# Minibinder mutations against a Rhodospirillales putative restriction endonuclease

The binder covered a largely loop-built surface of the putative restriction endonuclease domain-containing protein from Rhodospirillales, where several arginines lay beside a hydrophobic stretch near the C-terminus. All structures and changes in binding described here were predicted, and none was measured.

Target sequence: MTGHARNLMTANAFYAWLADQEDGKFELVGGEPRMLAGANRRHDRIAVNALGLLGNALVGHSCQPFTSNIHIRIPNGNLRHADVGVECGRPPDDSMEADCPFLVMEILSPRVPAFDRNDKLEEYKSIEPLGYILLVDPDYPQVRLYSRDRVGPWTSQRLEGLEAVIAFEKLPVRLLLSELYDRLEFRPRPMLVDPNGQSKFGI

Starting binder: SLKEYIQNEVYDQGLELIEKNPKYAGIKPKEISSLSAERDPNSESESDDPDDIDADFLVTVRLGGLIIPGILKNQ

Predicted complex (target, then binder):
Amino acid sequence: MTGHARNLMTANAFYAWLADQEDGKFELVGGEPRMLAGANRRHDRIAVNALGLLGNALVGHSCQPFTSNIHIRIPNGNLRHADVGVECGRPPDDSMEADCPFLVMEILSPRVPAFDRNDKLEEYKSIEPLGYILLVDPDYPQVRLYSRDRVGPWTSQRLEGLEAVIAFEKLPVRLLLSELYDRLEFRPRPMLVDPNGQSKFGI
Amino acid sequence: SLKEYIQNEVYDQGLELIEKNPKYAGIKPKEISSLSAERDPNSESESDDPDDIDADFLVTVRLGGLIIPGILKNQ
Repeated sequence: MTGHARNLMTANAFYAWLADQEDGKFELVGGEPRMLAGANRRHDRIAVNALGLLGNALVGHSCQPFTSNIHIRIPNGNLRHADVGVECGRPPDDSMEADCPFLVMEILSPRVPAFDRNDKLEEYKSIEPLGYILLVDPDYPQVRLYSRDRVGPWTSQRLEGLEAVIAFEKLPVRLLLSELYDRLEFRPRPMLVDPNGQSKFGI
Repeated sequence: SLKEYIQNEVYDQGLELIEKNPKYAGIKPKEISSLSAERDPNSESESDDPDDIDADFLVTVRLGGLIIPGILKNQ
């Protein structure tokens, strides 16, 4: 496959190119395929816990979870993989792409540069049917939840601690952080402080 | 890597700052980064490894057009 540098890939060209790849998981970013880095055990445990919780909660529901094997189409032309998702469409069995994605979860990784994570968040916010974005810290029990009503702006809240619960107004799902982080241990979180080391940074 | 660890922590805590403090209104998430980081020589980490994430780090943080010194303090 030779669709590179001179002509940036369309989504259709990307899927044709992807069919010829034997290994690797790829996103389409700015018209170029980008291989995803591997994840560690902490990341995988959270993903498995999340899929289990969502799968159980959504039995018989019109929305269903999907794994990181499914692409999410971004209005800007990118094709992304979330770590966990929920879709409310009915894609054909041979589809590689989410249908009506409603919730996406990104389990943060130190191997992914912060700027790419920023771009992905704004890209997700541009997806018309999407109502929820979760950013999950694998090293500390905290989740940032972005939510949107159909006609409203995105808002966010930060949930911290194993006792915290994420409830979704539009899905019959409650995610208890102790269950999302089951089998993980944590160390104290570092704090960004002012140069004197006595007060919170930027205050 | 240590560099990525520091970048992620600076980003996450910077994001919280710009959301909660009106002093920084208008700064976009893409404008938050760590410009530099060095192990704090006064760090009380048990390891001599300069890449030890249990150490404290002297950081220089970009928040939009602002460049602000800080410490990423392990505890």

The binder's first helix ran from target Pro110 past Arg117, Arg144 and Arg158 to Phe201, while its third strand paired with the backbone of target Met191 and Val193. Throughout, residues numbered up to 75 are the binder's and those above 100 are the target's.

Each round was built on and compared with the reference, the best design so far. Mutations were carried forward only when a variant became the new reference.

## Round 1

The mutation p.Lys73Val greatly reduced predicted binding. Lys73, in the third strand, had made a backbone hydrogen bond with target Met191 and rested against Val193. The variant could not be placed reliably. Valine branches right next to the backbone, which may have hindered the strand pairing.

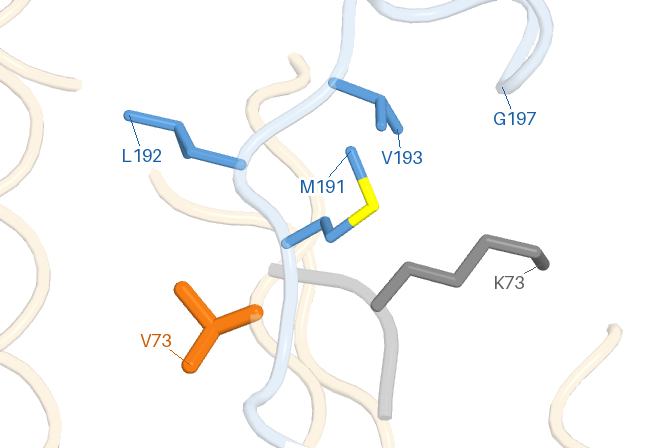
The p.Lys73Val variant laid onto the reference pose, with the old side chain gray, the new one orange and target Met191, Leu192 and Val193 blue. Throughout, dashed lines are the polar contacts of just the one model drawn; the text goes by what most predictions agree on, which may be fewer bonds.

## Round 2

With p.Gly14Leu + p.Asn21Asp, predicted binding improved, and the variant became the reference. Helix residue Gly14 had made no lasting contact, whereas leucine reached target Leu192 and Phe201. Loop position 21 lost a faint contact with Gly202. Added hydrophobic packing seemed the likelier cause, although the mutations were not tested separately.

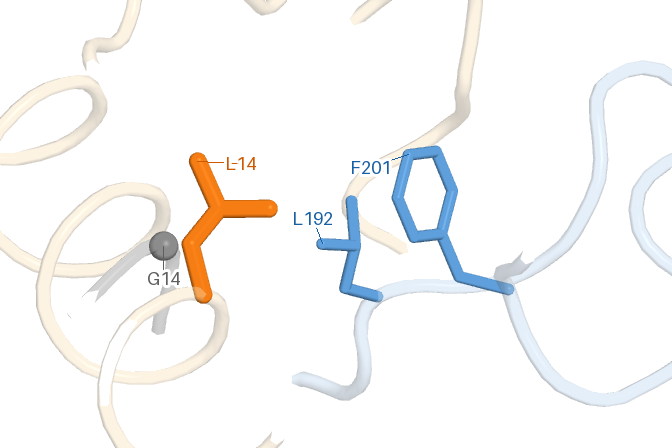
The p.Gly14Leu site with target Leu192 and Phe201.

## Round 3

Predicted binding was essentially unchanged by p.Glu4Ala. Near the start of the helix, Glu4 had only grazed target Pro110 and Arg111, and alanine still grazed Pro110. The carboxylate apparently contributed little.

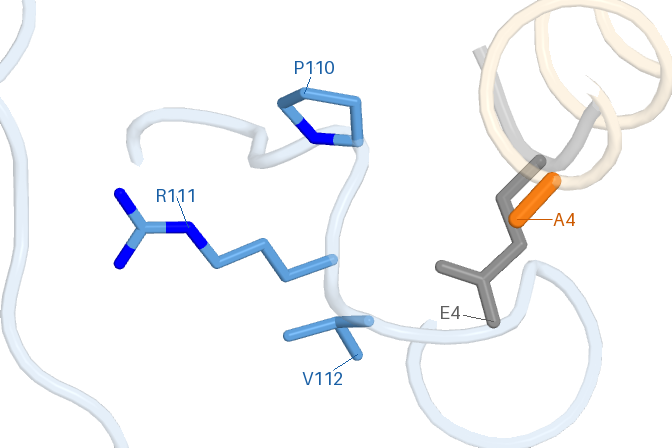
The p.Glu4Ala site with target Pro110, Arg111 and Val112.

## Round 4

The combination p.Pro29Ala + p.Ile71Tyr + p.Lys73Leu left predicted binding about the same. Loop position 29 made no steady contact either way. Like isoleucine, Tyr71 lay against target Val193 and Pro195 and bonded to the Val193 backbone. Leu73 lost the packing against Val193 but kept the backbone bond to Met191, suggesting that the pairing did not require lysine's charge.

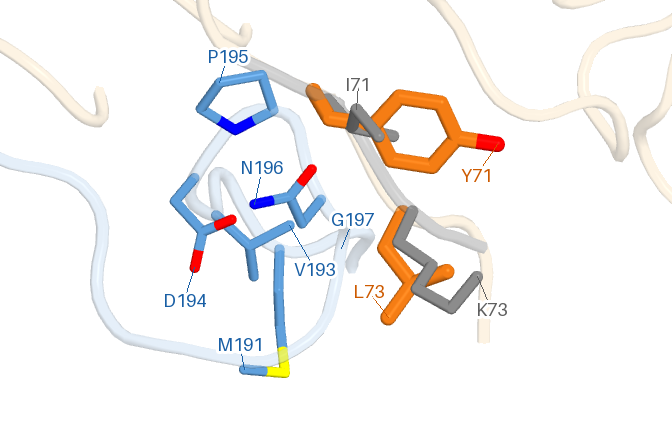
The p.Ile71Tyr + p.Lys73Leu sites with target Met191, Val193 and Pro195.

## Round 5

After p.Gln7Met + p.Glu16Asp + p.Ser34Thr, predicted binding was reduced. Helix residue Glu16 had lain against target Arg158 and formed salt bridges with it and Arg189. The shorter aspartate bridged Arg144 and Arg158 without that packing. Met7 gained contact with Ala114, and strand position 34 stayed uninvolved. Lost reach at position 16 was a plausible cause, but was not isolated.

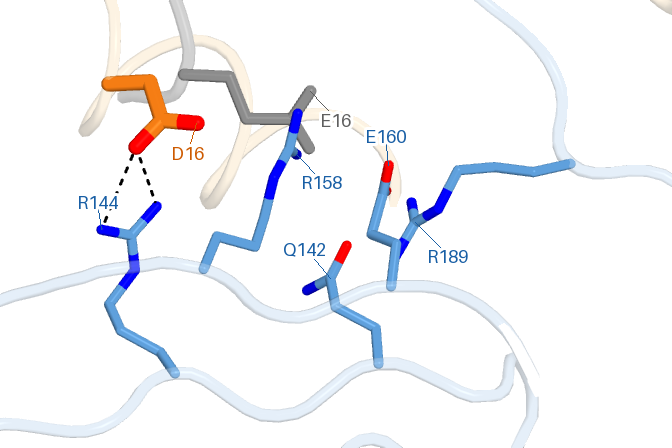
The p.Glu16Asp site with target Arg144, Arg158 and Arg189.

## Round 6

The mutation p.Asp51Glu made no appreciable difference to predicted binding. It preserved the charge at a loop position where neither side chain steadily touched the target.

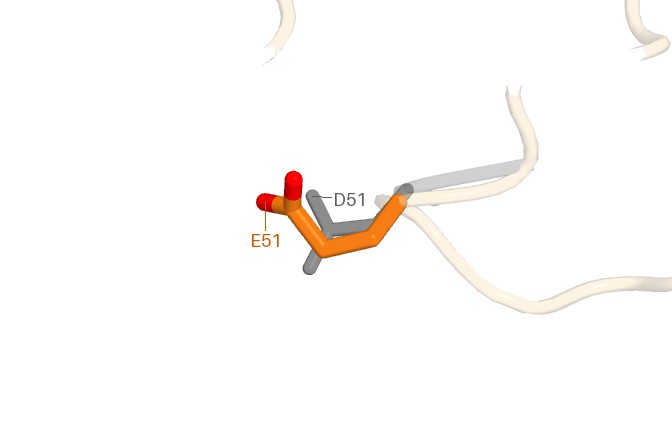
The p.Asp51Glu site, with no target residue near enough to draw.

## Round 7

With p.Asp21Asn + p.Pro29Ala + p.Ile71Tyr, predicted binding stayed level. Neither loop position engaged the target, and Tyr71 again reproduced isoleucine's contacts with target Val193 and Pro195. Restoring Asn21 at no evident cost supported Leu14 as the source of the gain in round 2.

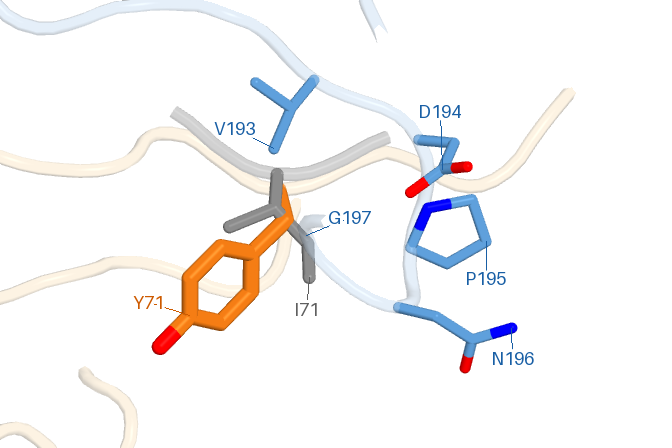
The p.Ile71Tyr site with target Val193, Asp194 and Pro195.

## Round 8

Together, p.Glu4Ala + p.Asp51Glu + p.Ile68Lys improved predicted binding, and all three entered the reference. The first two had each been neutral alone, which pointed to position 68 in the third strand. Isoleucine there had touched target Phe201 and Ile203, while lysine kept only Phe201. The contacts did not explain the gain.

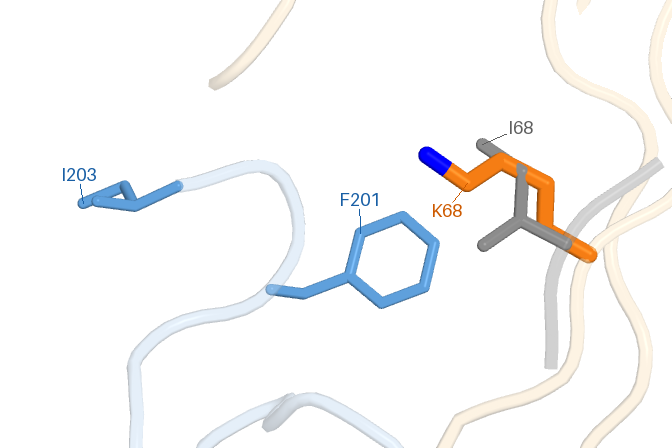
The p.Ile68Lys site with target Phe201 and Ile203.

## Round 9

Predicted binding was sharply reduced by p.Asp12Asn + p.Gln13Glu + p.Glu16Asp, and no dependable complex emerged. In the reference helix, Asp12 had paired with target Arg117, Glu16 with Arg158 and Arg189, and Gln13 had hydrogen-bonded to the backbone of Pro190 and Leu192. The variant removed a charge at 12, lost the amide donor at 13 and shortened the acid at 16, any of which could have contributed.

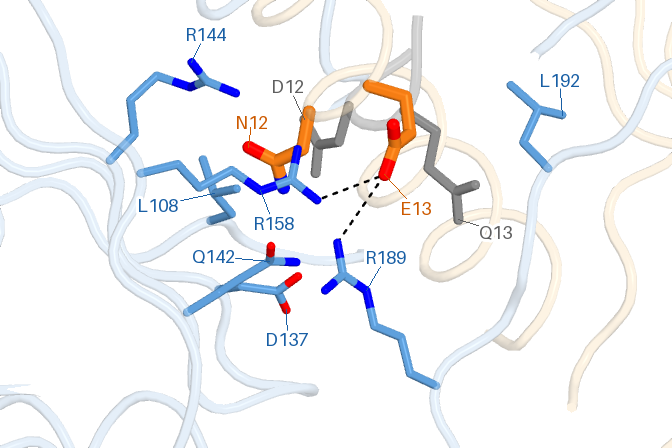
The p.Asp12Asn + p.Gln13Glu sites with target Asp137, Arg189 and Leu192.

## Round 10

The set p.Ala4Tyr + p.Asp12Ala + p.Glu19Asp reduced predicted binding severely, leaving the binder's placement uncertain. Alanine could not keep Asp12's salt bridge to target Arg117, Asp19 might have fallen short of Arg144, and Tyr4 added bulk near Pro110. The effects of these helix mutations could not be separated.

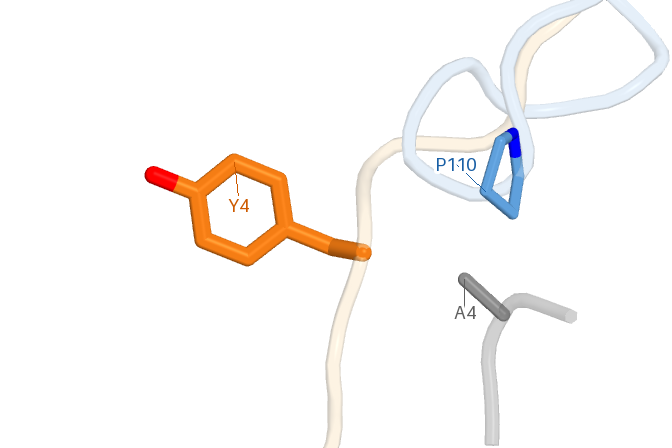
The p.Ala4Tyr site, laid onto the reference pose, with target Pro110.

## Round 11

A large reduction in predicted binding followed p.Leu72Trp. Tryptophan met the same target residues as leucine, Pro190, Met191 and Leu192, but the helix lost contacts: Asn8 with Pro110, and the packing of Glu9 against Arg189 and Gln13 against Leu192. The bulky ring on the third strand may have kept the helix from seating closely.

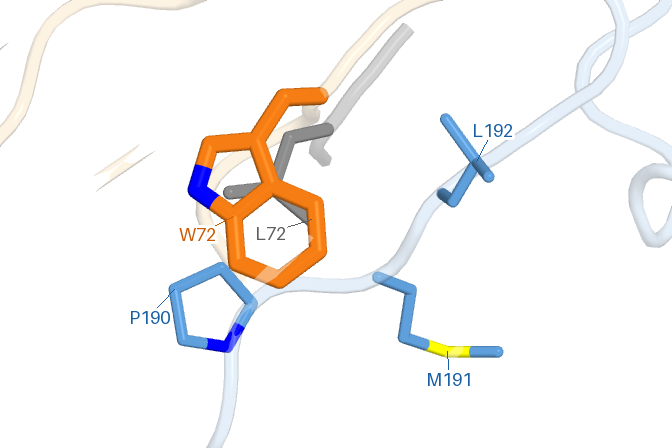
The p.Leu72Trp site with target Pro190, Met191 and Leu192.

## Round 12

With p.Leu15Ile + p.Glu19Asp + p.Leu72Gly, predicted binding was greatly reduced, and the model gave no trustworthy arrangement. Glycine removed the side chain that had covered target Pro190 to Leu192, and probably loosened the strand. Leu15 and Glu19 had both engaged Arg144, so reshaping them may also have mattered.

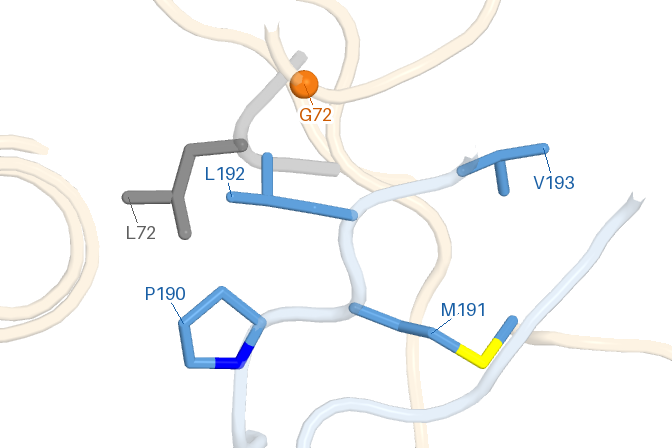
The p.Leu72Gly site with target Pro190, Met191, Leu192 and Val193.

## Round 13

The mutation p.Leu17Asn reduced predicted binding. Helix residue Leu17 had rested against target Phe201, whereas asparagine only brushed Lys200 and Phe201. A polar amide was probably a poor partner for the aromatic ring. Leu15 also lost contact with Arg144, and a new salt bridge from Lys68 to Asp194 did not compensate.

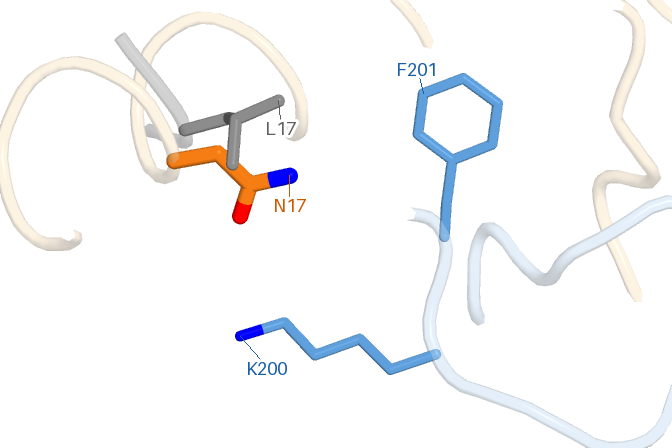
The p.Leu17Asn site with target Lys200 and Phe201.

## Round 14

For p.Lys73Ile, predicted binding was heavily reduced. No reliable complex was obtained, so the fate of the contacts with target Met191 and Val193 was unknown. Isoleucine and valine both branch at the beta carbon, unlike lysine and the leucine tolerated in round 4. This implicated shape near the backbone more than hydrophobicity.

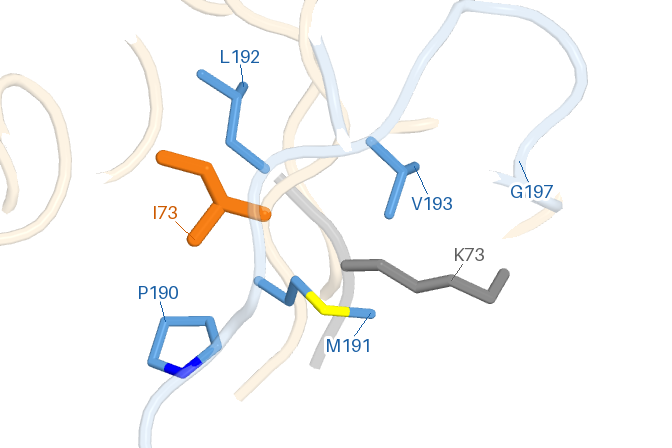
The p.Lys73Ile variant laid onto the reference pose, with target Met191, Leu192 and Val193.

## Round 15

Combining p.Tyr5Phe + p.Leu15Gly + p.Leu17Ala strongly reduced predicted binding. Tyr5 had lain against target Pro110 and Asp139, while phenylalanine, lacking the hydroxyl, only skimmed Pro110 and Pro190. Gly15 no longer reached Arg144, nor Ala17 Phe201. The losses along the helix probably added up, and glycine may have destabilized the helix itself.

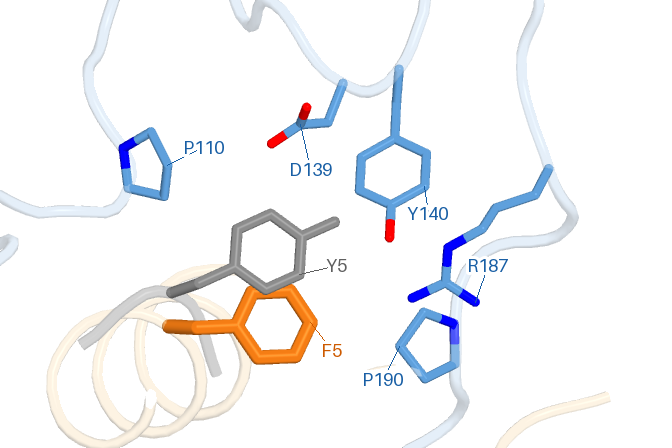
The p.Tyr5Phe site with target Pro110, Asp139, Tyr140 and Pro190.

## Round 16

Predicted binding was much reduced with p.Asn8Trp + p.Lys73Pro, and the binder had no well-defined placement. Helix residue Asn8 had hydrogen-bonded to the backbone of target Pro110, Val112 and Ala114, an arrangement tryptophan was unlikely to reproduce. Proline lacks a backbone NH and could have disrupted pairing with Met191. Either mutation might have sufficed.

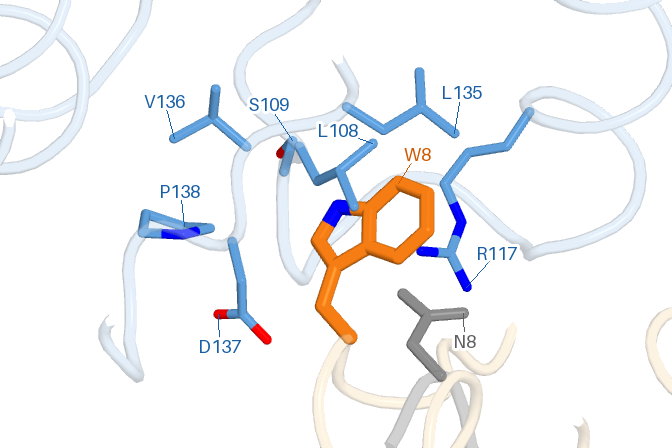
The p.Asn8Trp site, laid onto the reference pose, with target Ser109, Arg117 and Asp137.

## Round 17

The pair p.Asn8Gln + p.Glu16Lys reduced predicted binding by a wide margin. The longer Gln8 traded the bonds to the target's loop backbone for packing and a hydrogen bond with Arg117. Lys16, reversed in charge, left Arg158 and Arg189 and paired with Glu160. Taken together, the new contacts appeared to be poor substitutes.

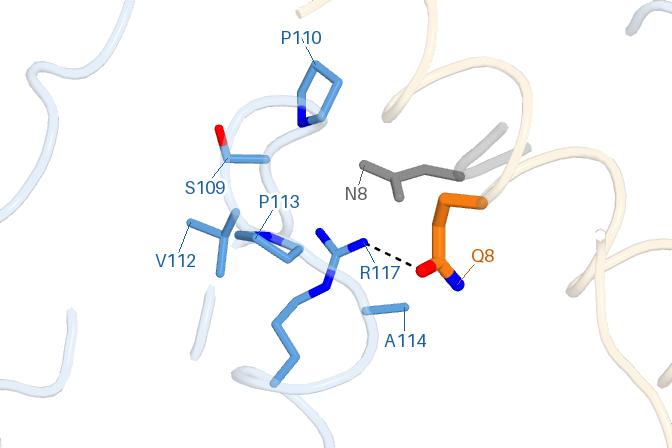
The p.Asn8Gln site with target Pro110, Val112, Ala114 and Arg117.

## Round 18

With p.Glu9Gln, predicted binding improved, and the variant became the reference. Helix residue Glu9 had formed a salt bridge with target Arg189 but also sat near the negative Asp137. Neutral glutamine lay against Pro190 instead, and the binder's N-terminal end gained contacts with Arg111, Val112 and Pro113. Relief of repulsion may have outweighed the lost salt bridge.

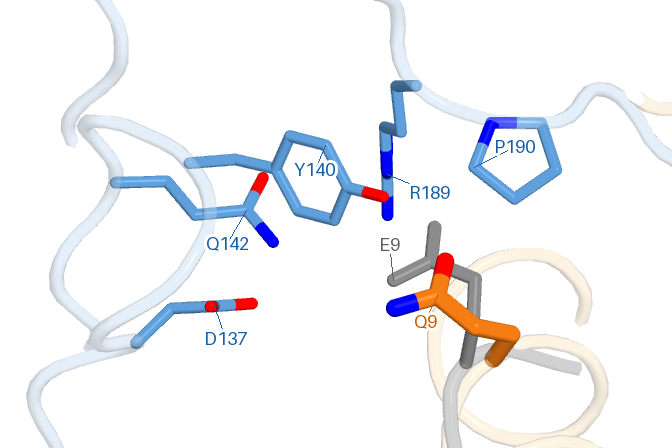
The p.Glu9Gln site with target Asp137, Arg189 and Pro190.

## The final design

The round 18 variant was the best overall, carrying p.Glu4Ala + p.Glu9Gln + p.Gly14Leu + p.Asn21Asp + p.Asp51Glu + p.Ile68Lys. Its predicted binding was greatly improved over the start, and its interface was modelled with confidence.

Final binder: SLKAYIQNQVYDQLLELIEKDPKYAGIKPKEISSLSAERDPNSESESDDPEDIDADFLVTVRLGGLIKPGILKNQ

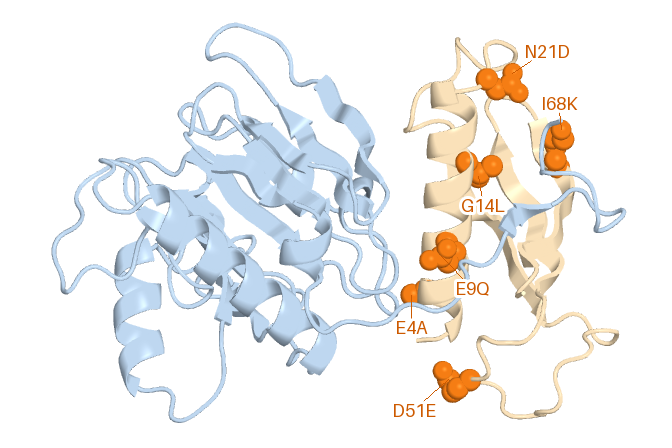
The whole final complex, with the target pale blue, the binder pale orange and side chains that differ from the start as orange spheres.

## What the predictions favored

The predictions favored a binder strand paired through positions 71 and 73 with the backbone of target Val193 and Met191. Position 71 accepted isoleucine or tyrosine, and position 73 lysine or leucine, while beta-branched residues at 73 were strongly disfavored. Position 72 suited leucine far better than tryptophan. Lysine appeared preferable at 68, for unclear reasons.

On the helix, they favored leucines at 14 and 17 against the target's Leu192 and Phe201 patch, and neutral glutamine over glutamate at 9, near Asp137. The best design also kept Asn8 and Gln13 for bonding to the target backbone, Tyr5 and Leu15 for packing, Asp12, and long acids at 16 and 19 facing the arginines. Support for these came only from combined mutations. Overall, the predictions argued against trimming the hydrophobic contacts, altering the backbone-binding amides, and shortening or reversing the glutamates at 16 and 19.